A phenylalanine sits where a lysine-rich loop runs into a strand, and it makes a useful landmark on the target, a DUF493 domain-containing protein from Marinilabiliales. The binder is a nanobody, numbered sequentially along its chain rather than by an antibody scheme.

Target sequence: MASQEYDKLLEKLGENKHWPLLYMFKFIAPNEDGKVKQVVSLLPKNGQISYKHTKNLKFVSITCKVKMPSAQSIVDVSSEINKIKGIIAL

Starting nanobody: QVKLEESGGGSVQAGGSLRLSCAASGHPISDLVIGWFRQVPGKEREGVARIDVGDGRTWYADSVRDRFTISQDNAKNTVYLQMNSLKLEDTAIYYCTLLIWFLDSDDPEPLVWGQGTQVTVSS

Every structure and outcome here is computed by a model, and none is measured. Each design is made from the running best and compared with it. At first that is the starting nanobody, which the model cannot place on the target with confidence.

## Proline at 102

What does F102P do in the binder's CDR3 loop? The design is predicted to bind worse. Proline removes an aromatic ring and restricts the backbone, but neither version has a reliable pose, so contacts cannot explain the drop.

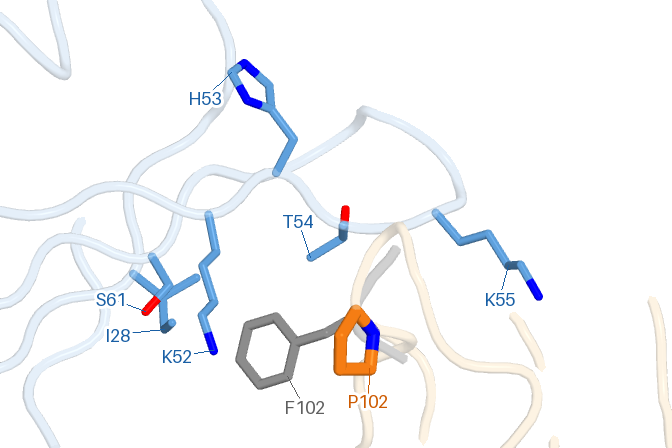
F102P near target Ile28, Lys52 and His53, with the old side chain gray, the new one orange and target residues blue. These views use one predicted model apiece and draw its polar contacts as dashes; the text follows the consensus of the predictions, so the two can differ.

## Proline at 31

How does D31P fare in CDR1? Predicted binding is about the same. Trading an acid for a rigid ring leaves the binder's placement uncertain.

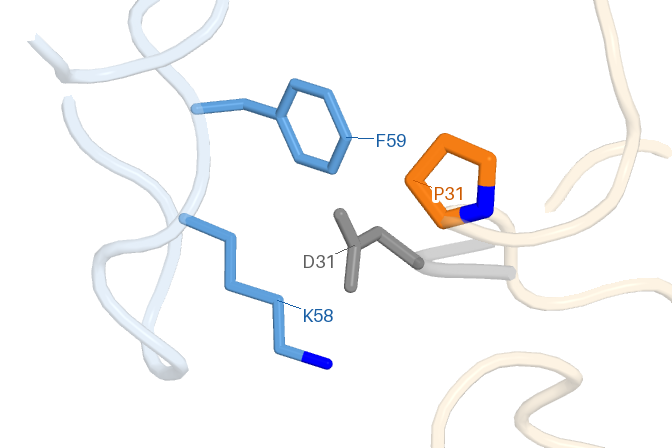
D31P with target Lys58 and Phe59.

## Positions 31 and 105

What about D31W together with S105G? By the model, this design is less likely to bind. CDR1 gains bulk and CDR3 gains flexibility, but with no dependable pose, neither mutation can be singled out.

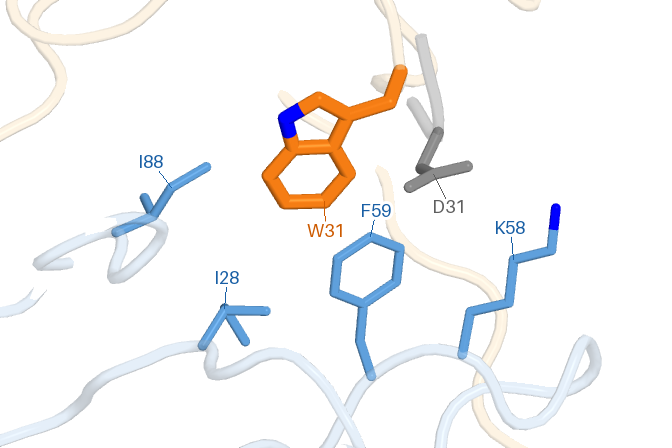
D31W with target Ile28, Lys58, Phe59 and Ile88.

## Positions 32 and 103

Do L32I and L103S make a difference? The prediction hardly moves. One reshapes a hydrophobic CDR1 side chain, the other makes a CDR3 position small and polar, and the complex remains unsettled.

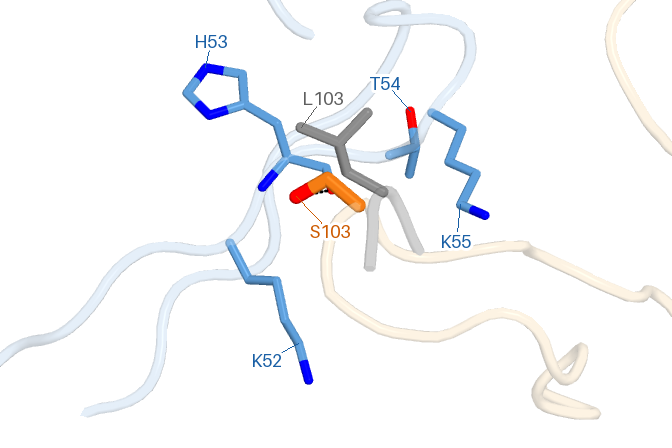
L103S with target Lys52, His53, Thr54 and Lys55.

## Arginine at 32

What happens with L32R? The model predicts worse binding. A positive charge may be unwelcome near a lysine-rich surface, though there are no trustworthy contacts to check this against.

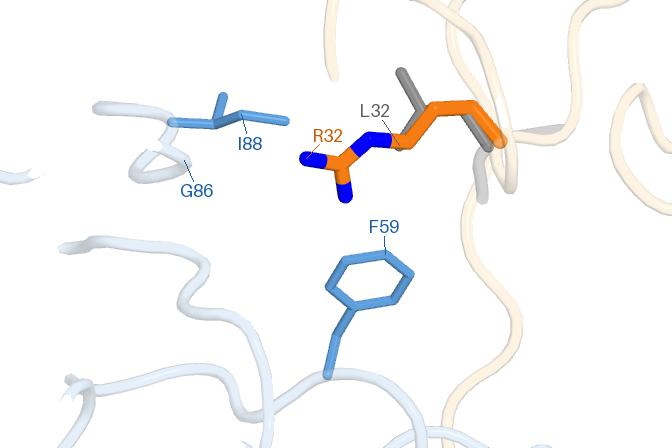
L32R with target Phe59, Gly86 and Ile88.

## Glycine at 31

Does D31G change anything? The design is about as likely to bind, by the model. Removing this CDR1 side chain still yields no clear pose.

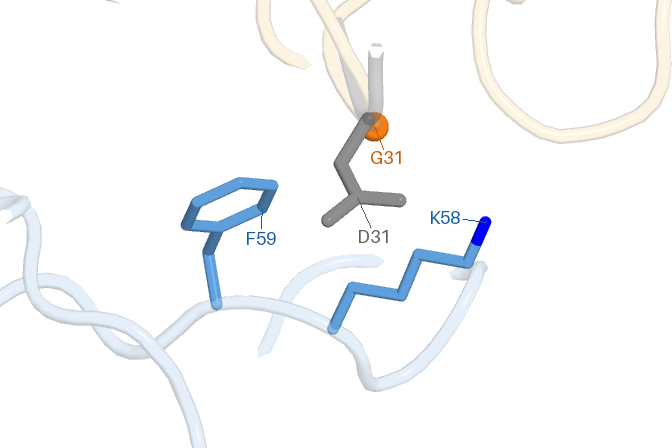
D31G with target Lys58 and Phe59.

## Tyrosine at 101

How does the CDR3 mutation W101Y compare? Predicted binding stays roughly level. With either aromatic ring, the model is unsure where the binder sits.

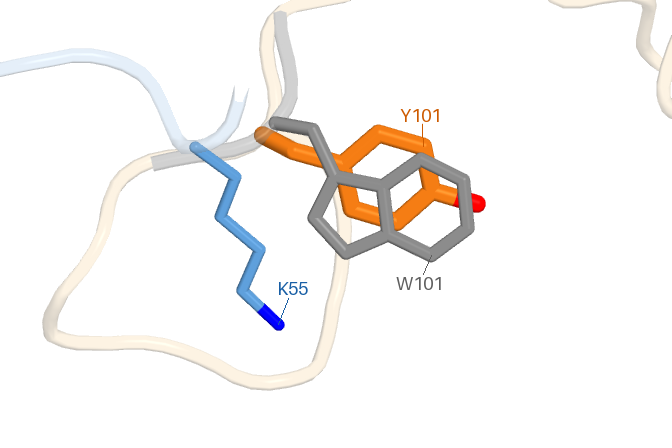
W101Y with target Lys55.

## Glutamate at 103

What does L103E do in CDR3? This design is predicted to bind better and becomes the running best. A confident pose appears, with the binder's Glu103 lying against target Lys52 and His53. Its backbone hydrogen-bonds to the backbone of His53, as paired strands do, and its side chain bonds to that backbone too.

Leucine cannot make such a side-chain bond, and the serine tried alongside L32I may be too short. A negative charge should also suit the nearby lysines, although Glu103 shows no salt bridge.

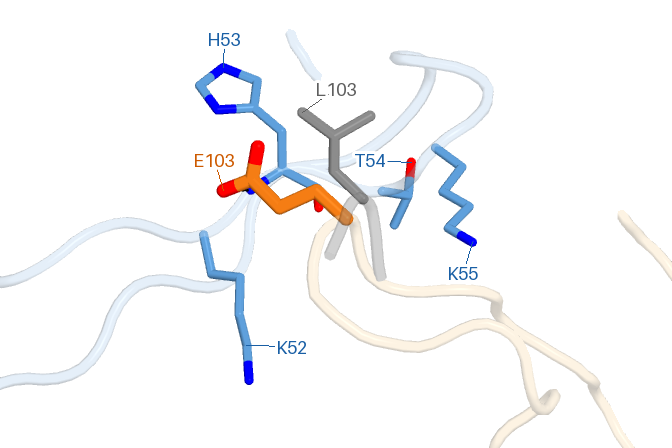
L103E with target Lys52, His53, Thr54 and Lys55.

## Glycine at 32

What follows from L32G? The design is much less likely to bind, by the model. The binder's Leu32 rests against target Phe59, and with glycine the pose becomes uncertain. Glycine offers no side chain to cover the ring and may also loosen CDR1.

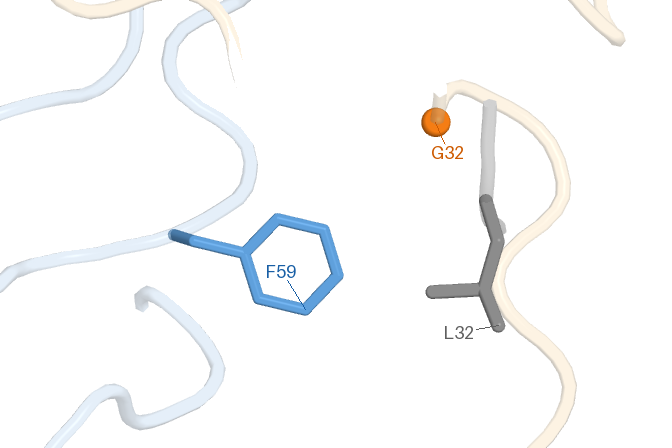
L32G with target Phe59.

## Positions 31 and 98

How do D31S and L98I fare together? The model predicts better binding, and both are carried forward. The binder's Ser31 only grazes target Lys58 and Phe59, as aspartate did. In CDR3, Leu98 brushes target Ile88, whereas Ile98 has no consistent contact.

Elsewhere, the binder's Gln1 gains a hydrogen bond to the backbone of target Ala89, while its Ile100 loses touch with target Ile28. The binder may have shifted a little, but these contacts do not show which mutation helps.

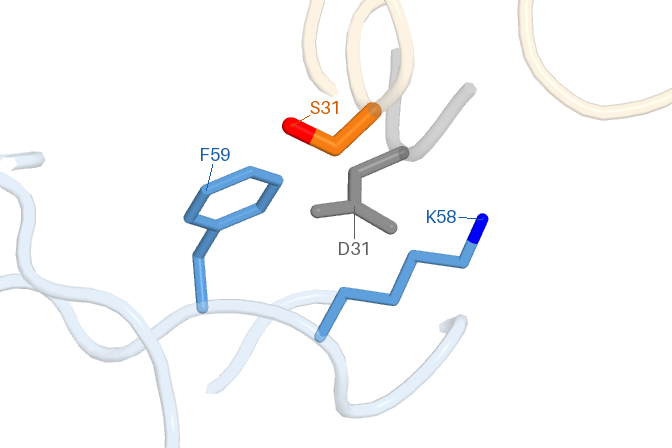
D31S with target Lys58 and Phe59.

## Position 101 again

What does W101Y do in the current running best? Here it is predicted to bind worse. Like tryptophan, tyrosine lies against target Lys55 and keeps the hydrogen bond between their backbones, but the binder's Glu103 no longer rests on target Lys52. Perhaps the larger ring supports the loop better, an advantage that would have been hidden before there was a settled pose.

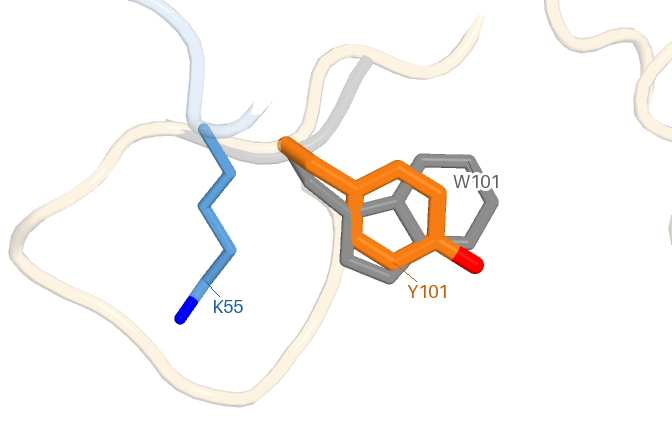
W101Y with target Lys55.

## Proline at 104

What is the effect of D104P in CDR3? Predicted binding is far worse. The binder's Asp104 sits against target Lys52 and forms a salt bridge with it, while the proline design has no reliable pose. The lost charge, the constrained backbone or both could be responsible.

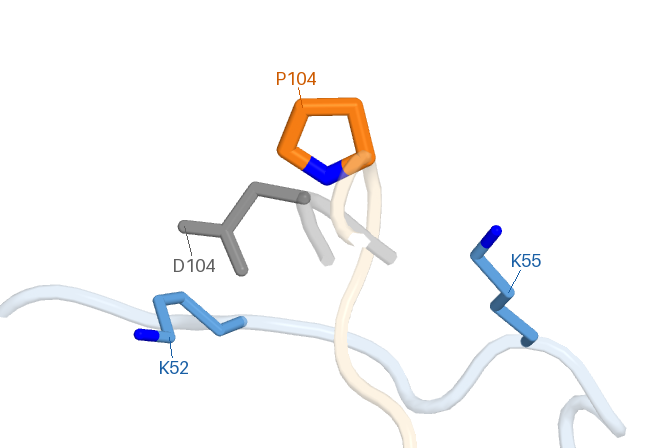
D104P with target Lys52 and Lys55.

## Tryptophan at 100

How does I100W fare in CDR3? By the model it is more likely to bind, and it becomes the running best. The binder's Ile100 touches only target Thr54, whereas Trp100 also reaches Ile28, Phe59 and Ile88. The binder's Phe102 gains contact with target His53 as well. The broad ring probably covers a largely hydrophobic patch that isoleucine is too small to span.

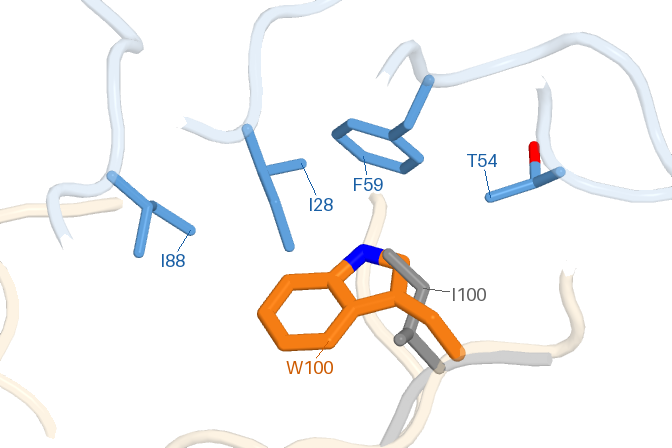
I100W with target Ile28, Thr54, Phe59 and Ile88.

## Positions 27 and 111

What happens when H27L is paired with L111M? The design is predicted to bind far worse. In CDR1, His27 contacts target Gly86 and Ile88 and hydrogen-bonds to the Gly86 backbone, while leucine keeps only the packing against Gly86. In CDR3, Met111 retains leucine's contact with target Leu90 and adds Ile28. The binder's Gln1 loses both its packing and its hydrogen bond with target Ala89.

The missing bonds plausibly outweigh the added contact, but neither mutation is tested alone.

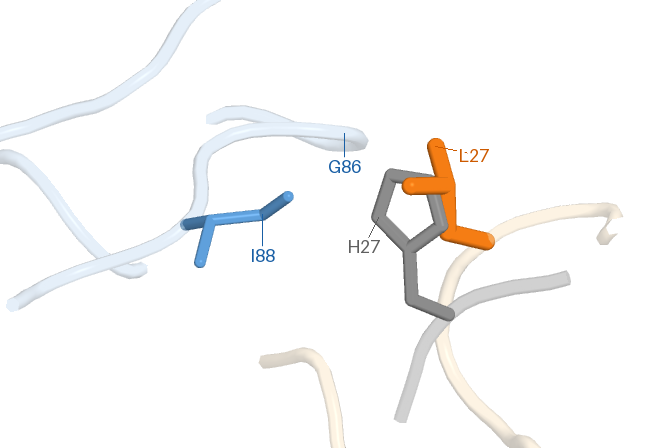
H27L with target Gly86 and Ile88.

## Glycine at 102

What does F102G do? It leaves the design far less likely to bind, by the model. The binder's Phe102 nestles among target Ile28, Lys52, His53, Thr54 and Ser61, and glycine gives no dependable pose. The ring seems to anchor CDR3, which also fits the earlier result with proline.

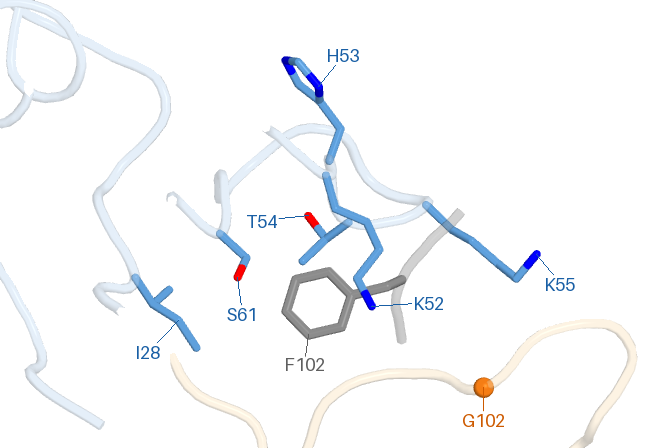
F102G, laid onto the earlier design's pose, with target Ile28, Lys52, His53, Thr54 and Ser61.

## Positions 109 and 111

How do E109Q and L111I compare with the running best? The model predicts much worse binding. The binder's Glu109 forms a salt bridge with target Lys52 and its Leu111 leans on target Leu90, but the variant cannot be placed confidently. Glutamine lacks the charge and isoleucine branches closer to the backbone, so either CDR3 mutation could be the cause.

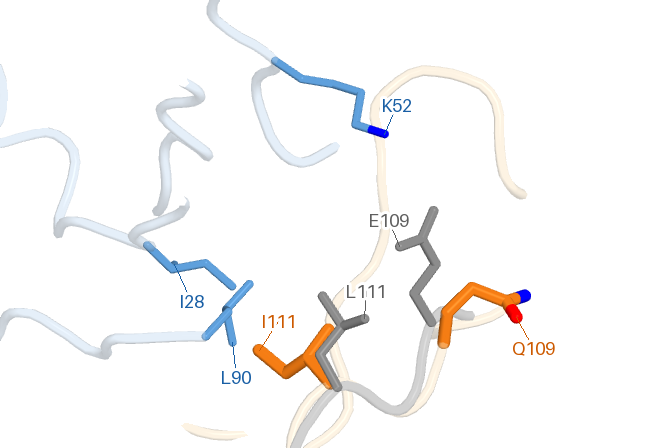
L111I and E109Q, laid onto the earlier design's pose, with target Ile28, Lys52 and Leu90.

## Positions 32 and 102

What comes of L32M with F102Y? Predicted binding falls sharply. The settled pose, with the binder's Leu32 on target Phe59 and its Phe102 against the target's strands, is lost. Methionine is more flexible than leucine, and tyrosine adds a hydroxyl that may not fit, but their effects cannot be separated.

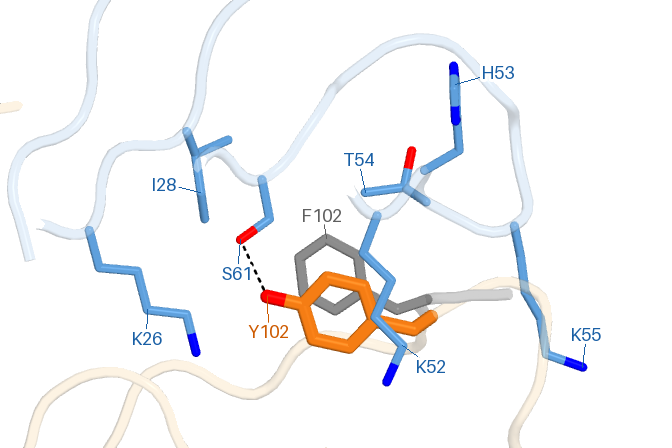
F102Y with target Lys26, Ile28, Lys52, His53, Thr54 and Ser61.

## Aspartate at 31

What if S31D restores the original residue? Predicted binding is about the same, so the running best keeps serine. Either side chain merely skims target Phe59. This hints that L98I drove the earlier paired gain, although the binder has since acquired Trp100.

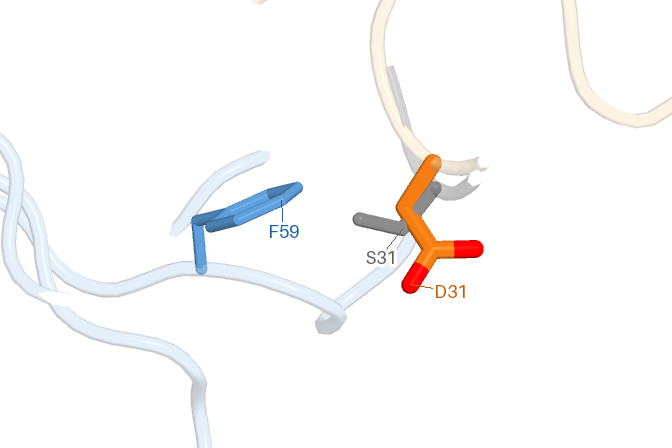
S31D with target Phe59.

## What the target wants

The overall best design carries D31S, L98I, I100W and L103E. It is predicted to bind far better than the starting nanobody, with moderate confidence in the modelled interface.

Final nanobody: QVKLEESGGGSVQAGGSLRLSCAASGHPISSLVIGWFRQVPGKEREGVARIDVGDGRTWYADSVRDRFTISQDNAKNTVYLQMNSLKLEDTAIYYCTILWWFEDSDDPEPLVWGQGTQVTVSS

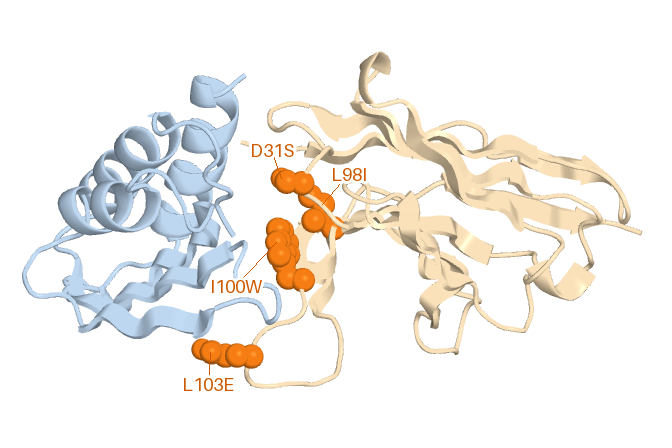
The final complex, with the target pale blue, the binder pale orange and side chains that differ from the start shown as orange spheres.

The predictions favor a CDR3 that runs along the target from Lys52 to Lys55, with aromatic rings for packing and acids near the lysines. On the binder, Trp100 covers target Ile28, Thr54, Phe59 and Ile88, Trp101 lies against Lys55, and Phe102 sits between Ile28 and the Lys52 strand. Glu103 hydrogen-bonds to the backbone of target His53. The binder's Asp104 and Glu109 form salt bridges with target Lys52, and its Asp106, never varied, forms one with Lys55.

Around this core, the predictions favor a hydrophobic leucine at binder position 32 against target Phe59. Binder His27 and Gln1 bond to the backbone of the target's last loop, and Leu111 meets target Leu90, though none is tested alone. Ile98 is kept without a clear explanation from contacts, and position 31 appears tolerant of small residues.

The model disfavors glycine or arginine at binder position 32, tyrosine at 101 once the pose is established, glycine or proline at 102, and proline at 104.